Substitutions in a minibinder against a Bacilli recombinase family protein

The target was a recombinase family protein from Bacilli.

Target sequence: MKIGYARVSTGLQNLDLQEDSLKSEGCQKIFTDKISGAKSKRPGLKNAIDFAREGGTIVVWQLDRLGRNMQDLITIVNLLNDRGISFYSIQENITMDKSSSTGQLMFHLFAAFAE

Starting binder sequence: QKRKKLKKIAEKIKNELRELVDEFAEKAKKGDKETKEEIEEEFEETWKQVVRFLKFLFKMEFKDDKEDAEERYDEFIEELEEVWEEMRKKIRKQ

Predicted structure:
């Protein structure tokens, strides 16, 4: 089950693009946040994660929609991994699936950069 | 300090790639021709994902100095491309 997440940090100019891309990937439920600043809460992301449950996939337009900085991104990825939730980023064409060797490699790359 | 961090990351990536290639090579050695072709495609796709991911990480890590980020990315990826080419040949020999 694919759950879309969209985030805009300034205005709405890219929200339609994100939603169209997420729909094209098969996401029928899309959660959104309209936030600015690195410390803003993301209730949309929290809801997406809670809705996805184990075996689900969070789909984002770009990785910077999922995380606002490197540490934020690794924290979220670890949370998804702990819950058995995969993610896919459309623009980077990156899939992190806990069951694949490729996905494990990508997670380890994440961790190396966060250090 | 950033250069020292990048060197450590490069070594970790090389080690992870070597382990993954060993796994792919073992599968290719035991498989038929169609399985070998599938493994080669998976290896190429993995490399494409690694390159895209590294580009994103450099962009995020060095977003305040785009010119420096691009130069450091180029140096970093050039080092990894040598390892990748060696590993590509290893898989194809299977």
């Amino acid at each position: 089950m694919k759950i879309g997440y969209a985030r805009v940090s300034t205005g709405l100019q890219n929200l339609d693009l994100q939603e169209d891309s997420l729909k094209s990937e098969g996401c029928q439920k899309i959660f959104t946040d309209k936030i600015s600043g690195a410390k803003s809460k993301r209730p949309g992301l929290k809801n997406a994660i809670d809705f996805a449950r184990e075996g689900g996939t969070i789909v984002v337009w770009q990785l910077d929609r999922l995380g606002r900085n490197m540490q934020d991104l690794i924290t979220i990825v670890n949370l998804l991994n702990d819950r058995g939730i995969s993610f896919y980023s459309i623009q980077e064409n990156i899939t992190m699936d806990k069951s694949s060797s490729t996905g494990q490699l990508m997670f380890h790359l994440f961790a190396a950069f966060a250090e | 300090q950033k250069r020292k961090k990048l060197k450590k990351i490069a070594e970790k990536i090389k080690n992870e790639l070597r382990e993954l290639v060993d796994e792919f090579a073992e599968k290719a050695k035991k498989g038929d021709k169609e399985t070998k072709e599938e493994i080669e495609e998976e290896f190429e796709e993995t490399w494409k994902q690694v390159v895209r991911f590294l580009k994103f990480l450099f962009k995020m890590e060095f977003k305040d100095d785009k010119e420096d980020a691009e130069e450091r990315y180029d140096e970093f990826i050039e080092e990894l491309e040598e390892v990748w080419e060696e590993m590509r040949k290893k898989i194809r020999k299977q």

All structures and binding outcomes here were computational predictions, not measurements.

The first trial changed K to R at position 5 and I to V at position 13, in the binder's first helix, and predicted affinity increased. R5 kept the hydrogen bonds to the backbone of target F113 and E115 but no longer rested against F113, while V13 still met target L109. These contacts did not explain the gain. The pair entered the running best.

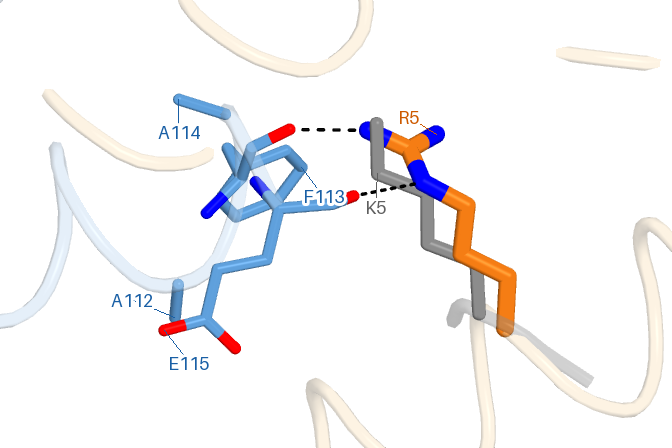
K to R at binder position 5 near target F113 and E115, with the old side chain gray, the new one orange and target residues blue. Dashes in these pictures mark polar contacts in a single prediction; the text follows the consensus of the predictions, so the two can differ.

Trial 2 combined F to K at position 53 with L to Y at position 57, in the second helix, and ranked far worse. The variant could not be placed reliably. F53 had lain against target L63, I94, M106, L109 and F110, and L57 against target M70, F110 and F113. This hydrophobic surface probably accommodated a charge or a hydroxyl poorly.

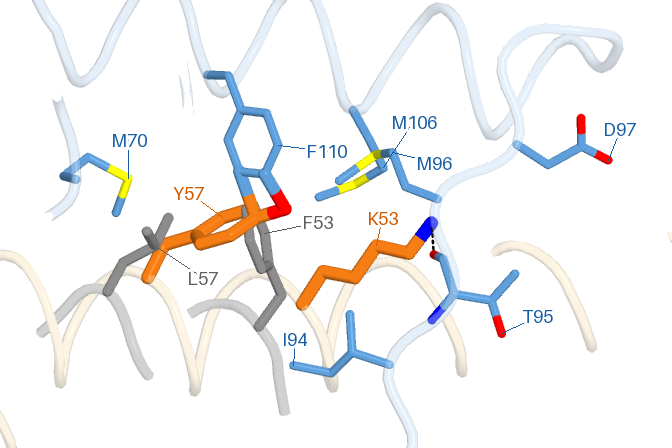
F to K at position 53 and L to Y at 57, with target M70, I94, M106 and F110.

K to R at position 12, in trial 3, left predicted affinity unchanged. Both long, basic side chains leaned on target A112. Binder Q49 picked up target M106, but the running best stood.

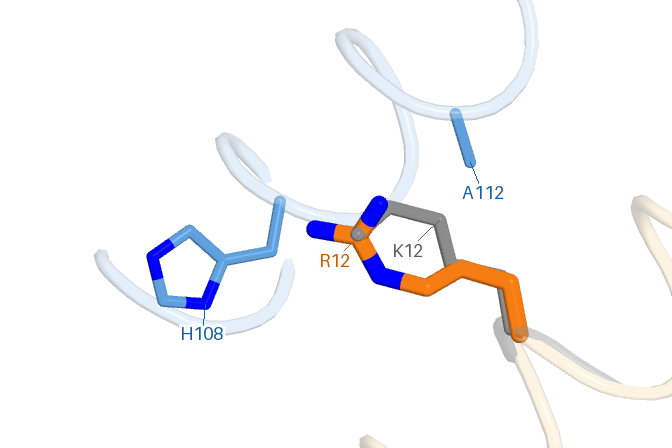
K to R at position 12, beside target H108 and A112.

In trial 4, L to N at position 20 ranked about the same and was not kept. The asparagine lost target S101 but retained L105, suggesting that this first-helix site tolerated a polar group.

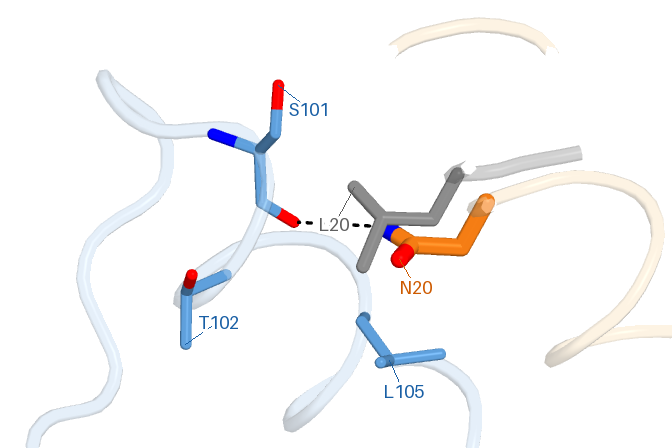
L to N at position 20, with target S101, T102 and L105.

Trial 5, E to D at position 45 in the second helix, made no appreciable difference to the ranking. The glutamate had only grazed target N93, so little was lost when the shorter aspartate made no lasting contact.

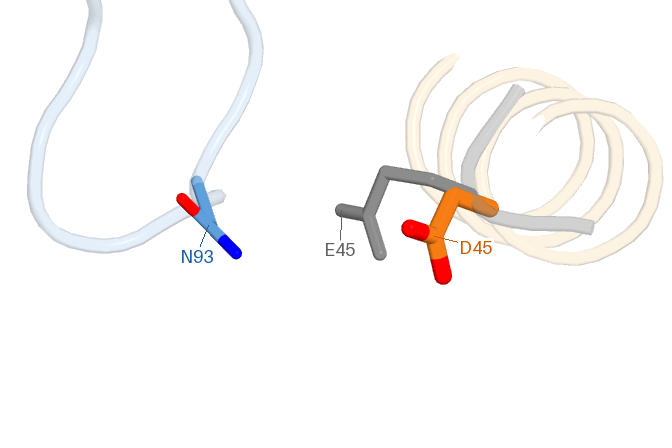
E to D at position 45, near target N93.

F to Y at position 53, in trial 6, was expected to reduce affinity. The tyrosine kept target I94, M106, L109 and F110 but lost L63, and binder M60 came away from target L73. The added hydroxyl was probably awkward in such nonpolar surroundings.

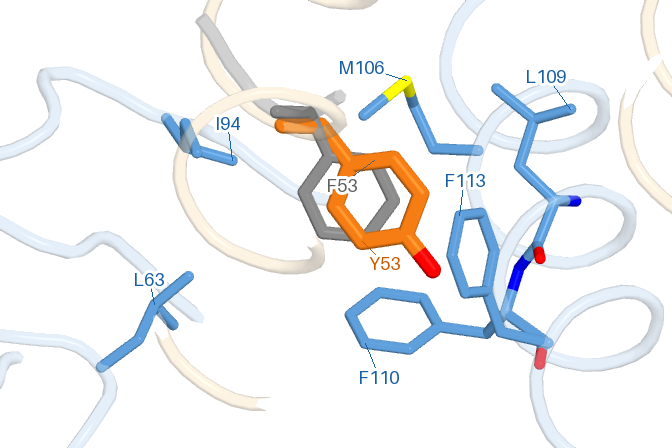
F to Y at position 53, among target L63, I94, M106, L109 and F110.

With V to A at position 50, in trial 7, predicted affinity increased. The valine had pressed against target L109, whereas the alanine only brushed L105, M106 and L109. However, binder Q49 now reached target M106 and binder L54 reached target L109, so the smaller side chain may have let the second helix settle closer. This became the running best.

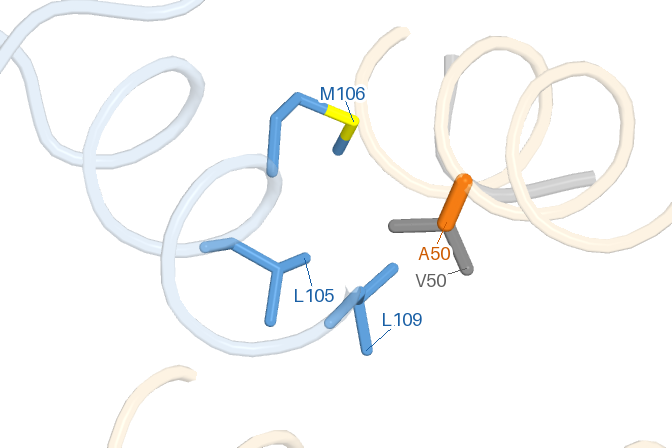
V to A at position 50, facing target L105, M106 and L109.

Trial 8 made three substitutions, L to R at position 17, F to Y at 58 and F to Y at 76, and ranked far worse. No dependable binding mode emerged. L17 had contacted target L105 and F58 target F113, which F76 in the third helix only skimmed. Each substitution added polarity near hydrophobic target residues, but their effects could not be separated.

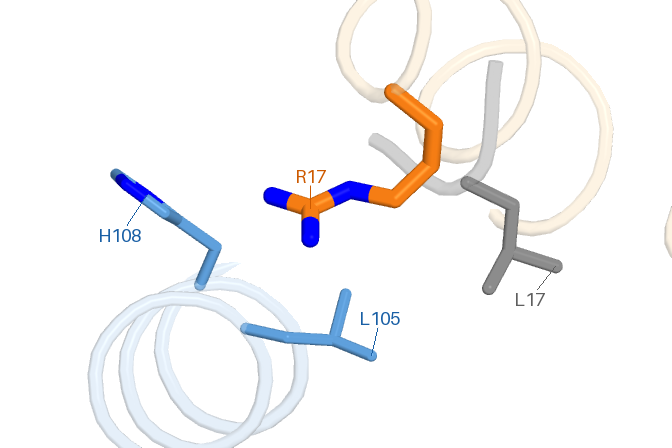
L to R at position 17, overlaid on the earlier design's pose, with target L105 and H108.

Trial 9 paired K to A at position 12 with F to G at position 53, and predicted affinity decreased. A12 lost the lysine's salt bridge to target E115, and G53 kept only a trace of contact with target I94 and M106. Binder Q49 and R52 found new contacts, but these presumably could not offset the lost charge pair and the missing ring.

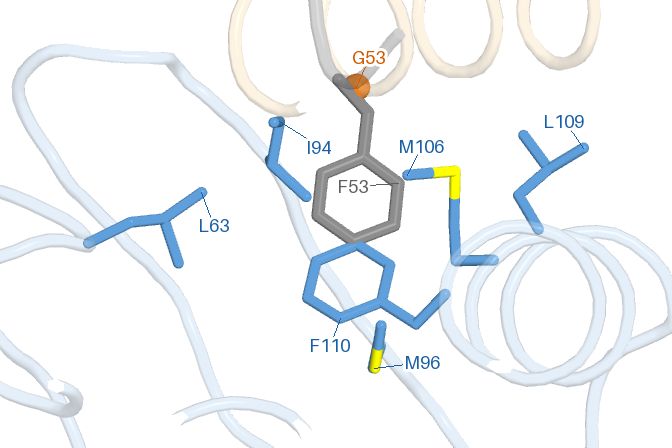
F to G at position 53, with target L63, I94, M96, M106, L109 and F110.

In trial 10, V to N at position 13, L to Q at 17 and R to M at 52 were expected to reduce affinity sharply. The predicted arrangement was uncertain. V13 and L17 had covered target L109 and L105, and R52 had hydrogen bonded to the backbone of target E92. Amides likely suited those leucines poorly, and a methionine side chain could not replace that bond.

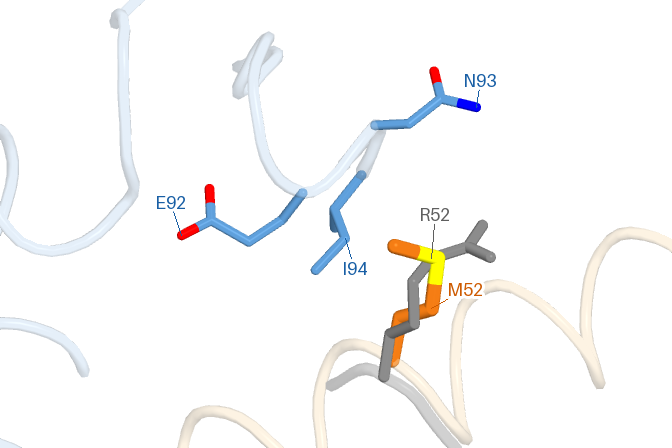
R to M at position 52, beside target E92, N93 and I94.

L to E at position 17 with F to Y at 76, in trial 11, ranked far worse, again without a trustworthy placement. Every variant with a polar residue at 17 had fared this way, suggesting a need for hydrophobic contact with target L105, although that position was never changed alone.

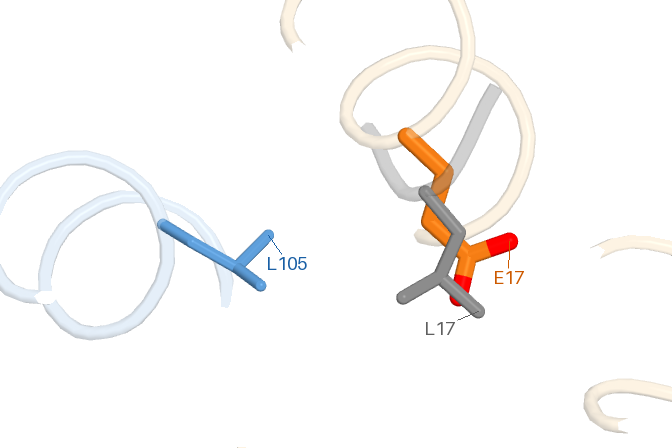
L to E at position 17, next to target L105.

Trial 12, Q to M at position 49, left predicted affinity about level. The methionine kept target M106 and exchanged N93 for I94, T95 and T102. Broader contact brought no evident benefit, and Q49 stayed.

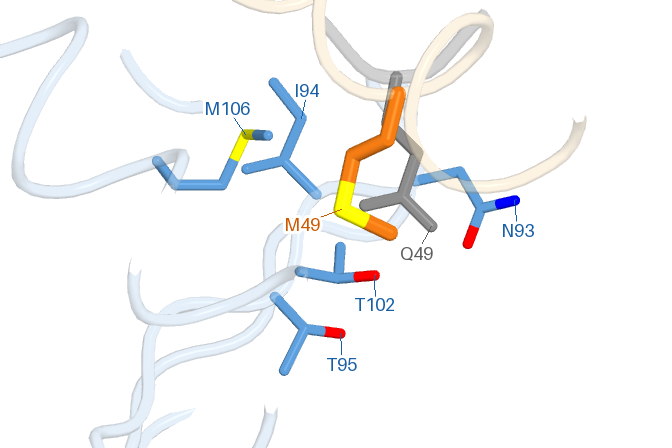
Q to M at position 49, with target N93, I94, T95, T102 and M106.

Predicted affinity decreased in trial 13, with I to M at position 9 and K to N at position 12. M9 held target F113 but lost A112, and the short, neutral N12 gave up the salt bridge to target E115. Hydrogen bonds from binder R5 to target F113 and binder E23 to target S101 also disappeared, suggesting a less well seated first helix.

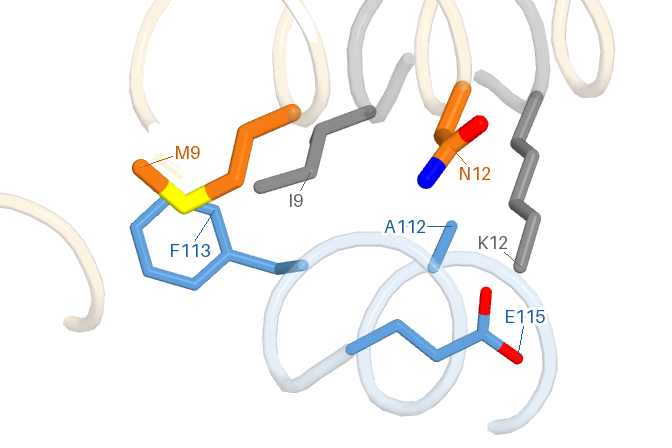
I to M at position 9 and K to N at 12, near target A112, F113 and E115.

Trial 14 introduced E to Y at position 23, Q to R at 49 and E to K at 61, and ranked about the same. Y23 preserved the hydrogen bond to target S101, and R49 made only glancing contacts. K61 bonded to the backbone of target F113 as binder R5 lost its bond there. Gains and losses may have cancelled, and none of the three was kept.

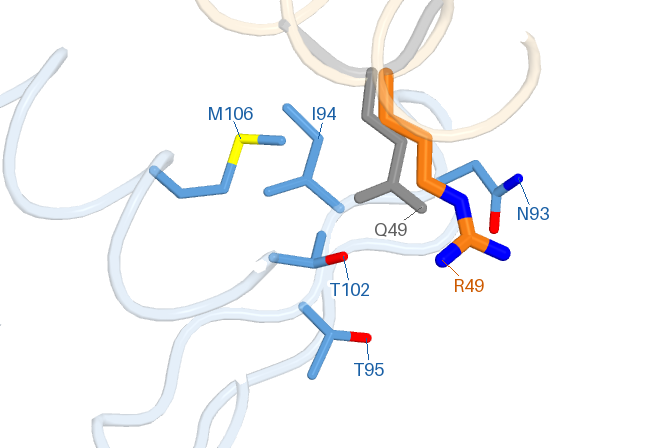
Q to R at position 49, with target N93, I94, T95, T102 and M106.

E to A at position 16 and M to L at position 60, in trial 15, were expected to enhance affinity. A16 still met target H108, and L60 still met target N69, M70 and L73, so the contacts offered no explanation. Both joined the running best.

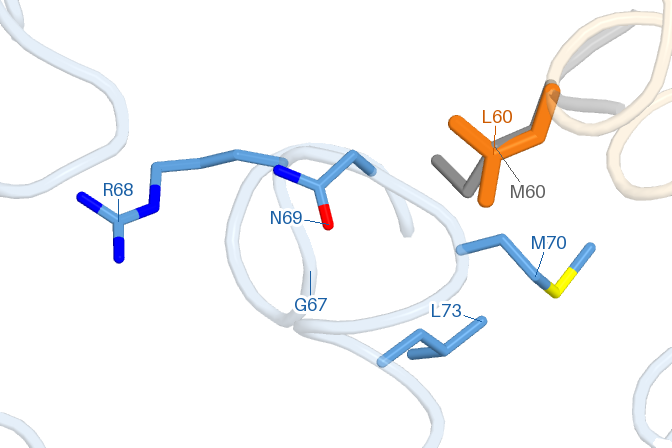
M to L at position 60, beside target N69, M70 and L73.

In trial 16, T to S at position 46 and E to K at position 81 did not shift the ranking and were left behind. Serine's hydroxyl preserved the hydrogen bond to target T102, and position 81, in the third helix, stayed clear of the target.

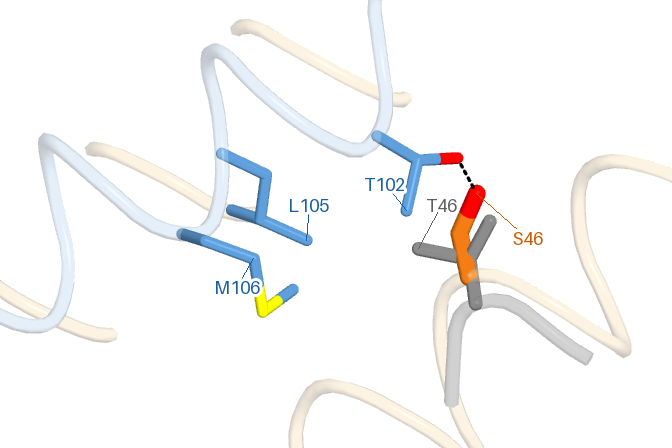
T to S at position 46, with target T102, L105 and M106.

Trial 17 brought L to M at position 20, F to L at 53 and Y to F at 73, and predicted affinity increased. M20 kept target L105 but lost S101, and F73 stayed off the interface. L53 gave up target L63 and M96 while holding I94, M106, L109 and F110, and binder L57 gained contact with target M70. An aromatic ring at 53 thus seemed dispensable, though no single substitution could be credited. All three were carried forward.

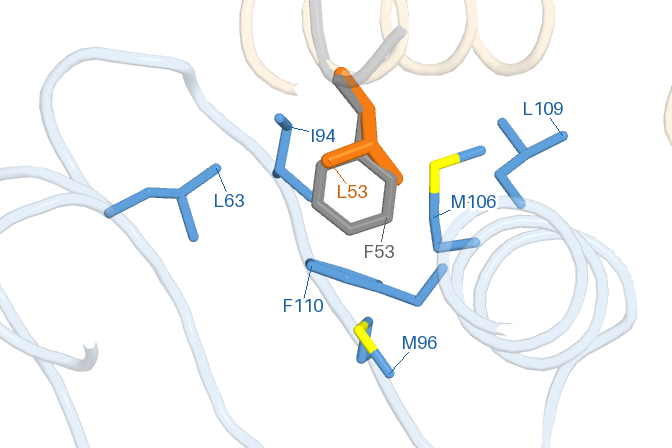
F to L at position 53, among target L63, I94, M96, M106, L109 and F110.

K to R at position 12 with M to N at position 20, in trial 18, ranked about level with the running best. R12 traded the salt bridge to target E115 for hydrogen bonds to the backbone of A112 and E115, and N20 bonded to the backbone of target S101. The new bonds gave no net predicted advantage.

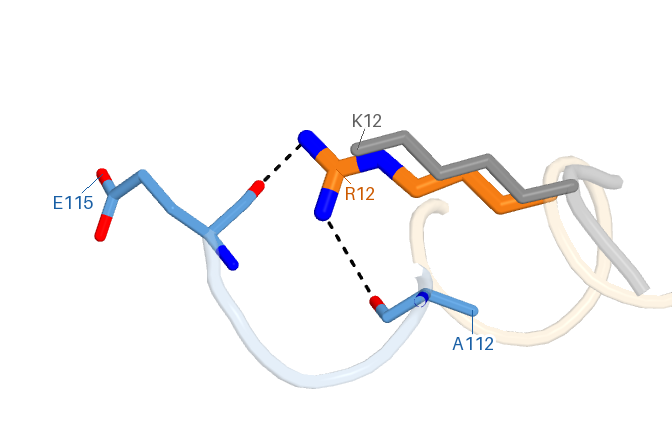
K to R at position 12, beside target A112 and E115.

Trial 19 changed L to F at position 57 and F to Y at position 58, and predicted affinity decreased. F57 added target L109 to its contacts, but Y58 largely withdrew from target F113. Crowding at 57 or the hydroxyl at 58 could have been responsible.

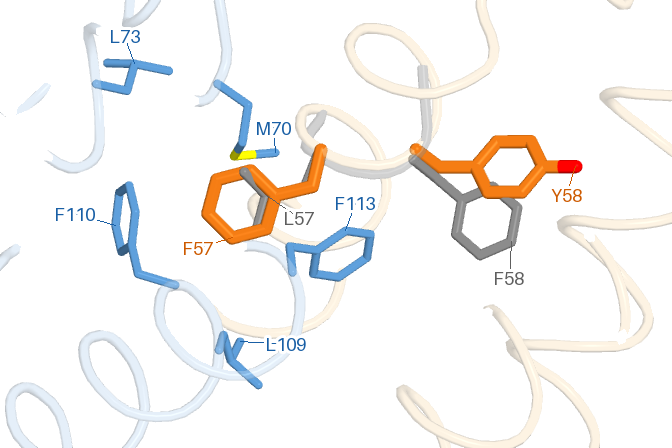
L to F at position 57 and F to Y at 58, with target M70, L109, F110 and F113.

The best design overall came from trial 17 and ranked far better than the start, with a confidently predicted interface. It carried R5, V13, A16, M20, A50, L53, L60 and F73.

Final binder sequence: QKRKRLKKIAEKVKNALREMVDEFAEKAKKGDKETKEEIEEEFEETWKQAVRLLKFLFKLEFKDDKEDAEERFDEFIEELEEVWEEMRKKIRKQ

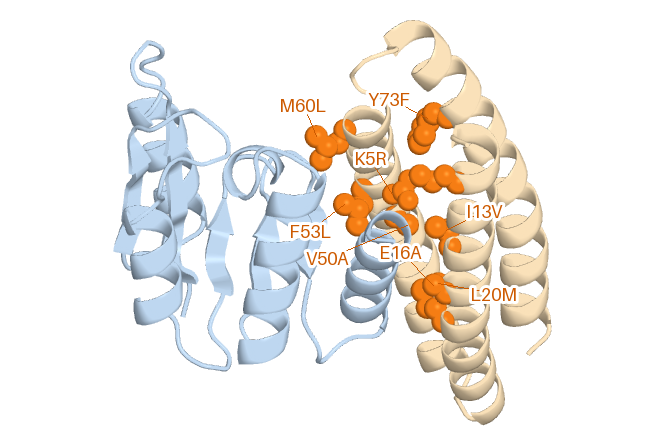
The final complex, with the target pale blue, the binder pale orange and side chains differing from the start as orange spheres.

For this target, the predictions favored hydrophobic coverage from two binder helices. In the first, I9, V13 and L17 lay along target A112, F113, L109 and L105. In the second, L53 met target I94, M106, L109 and F110, while L54, F56, L57, F58 and L60 extended the cover over target F113, L63, M70 and L73. A small alanine was preferred to valine at binder position 50.

Around this core, the favored designs kept a basic residue at binder position 12 near target E115, a hydroxyl at 46 for target T102, and arginines at 5 and 52 for the target backbone. Binder positions 20, 45 and 49 were more forgiving. The predictions argued against tyrosine at 53 and, on the less direct evidence of combined substitutions, against lysine or glycine there, polar residues at 17, tyrosine at 57 or 58, and loss of the charge at 12.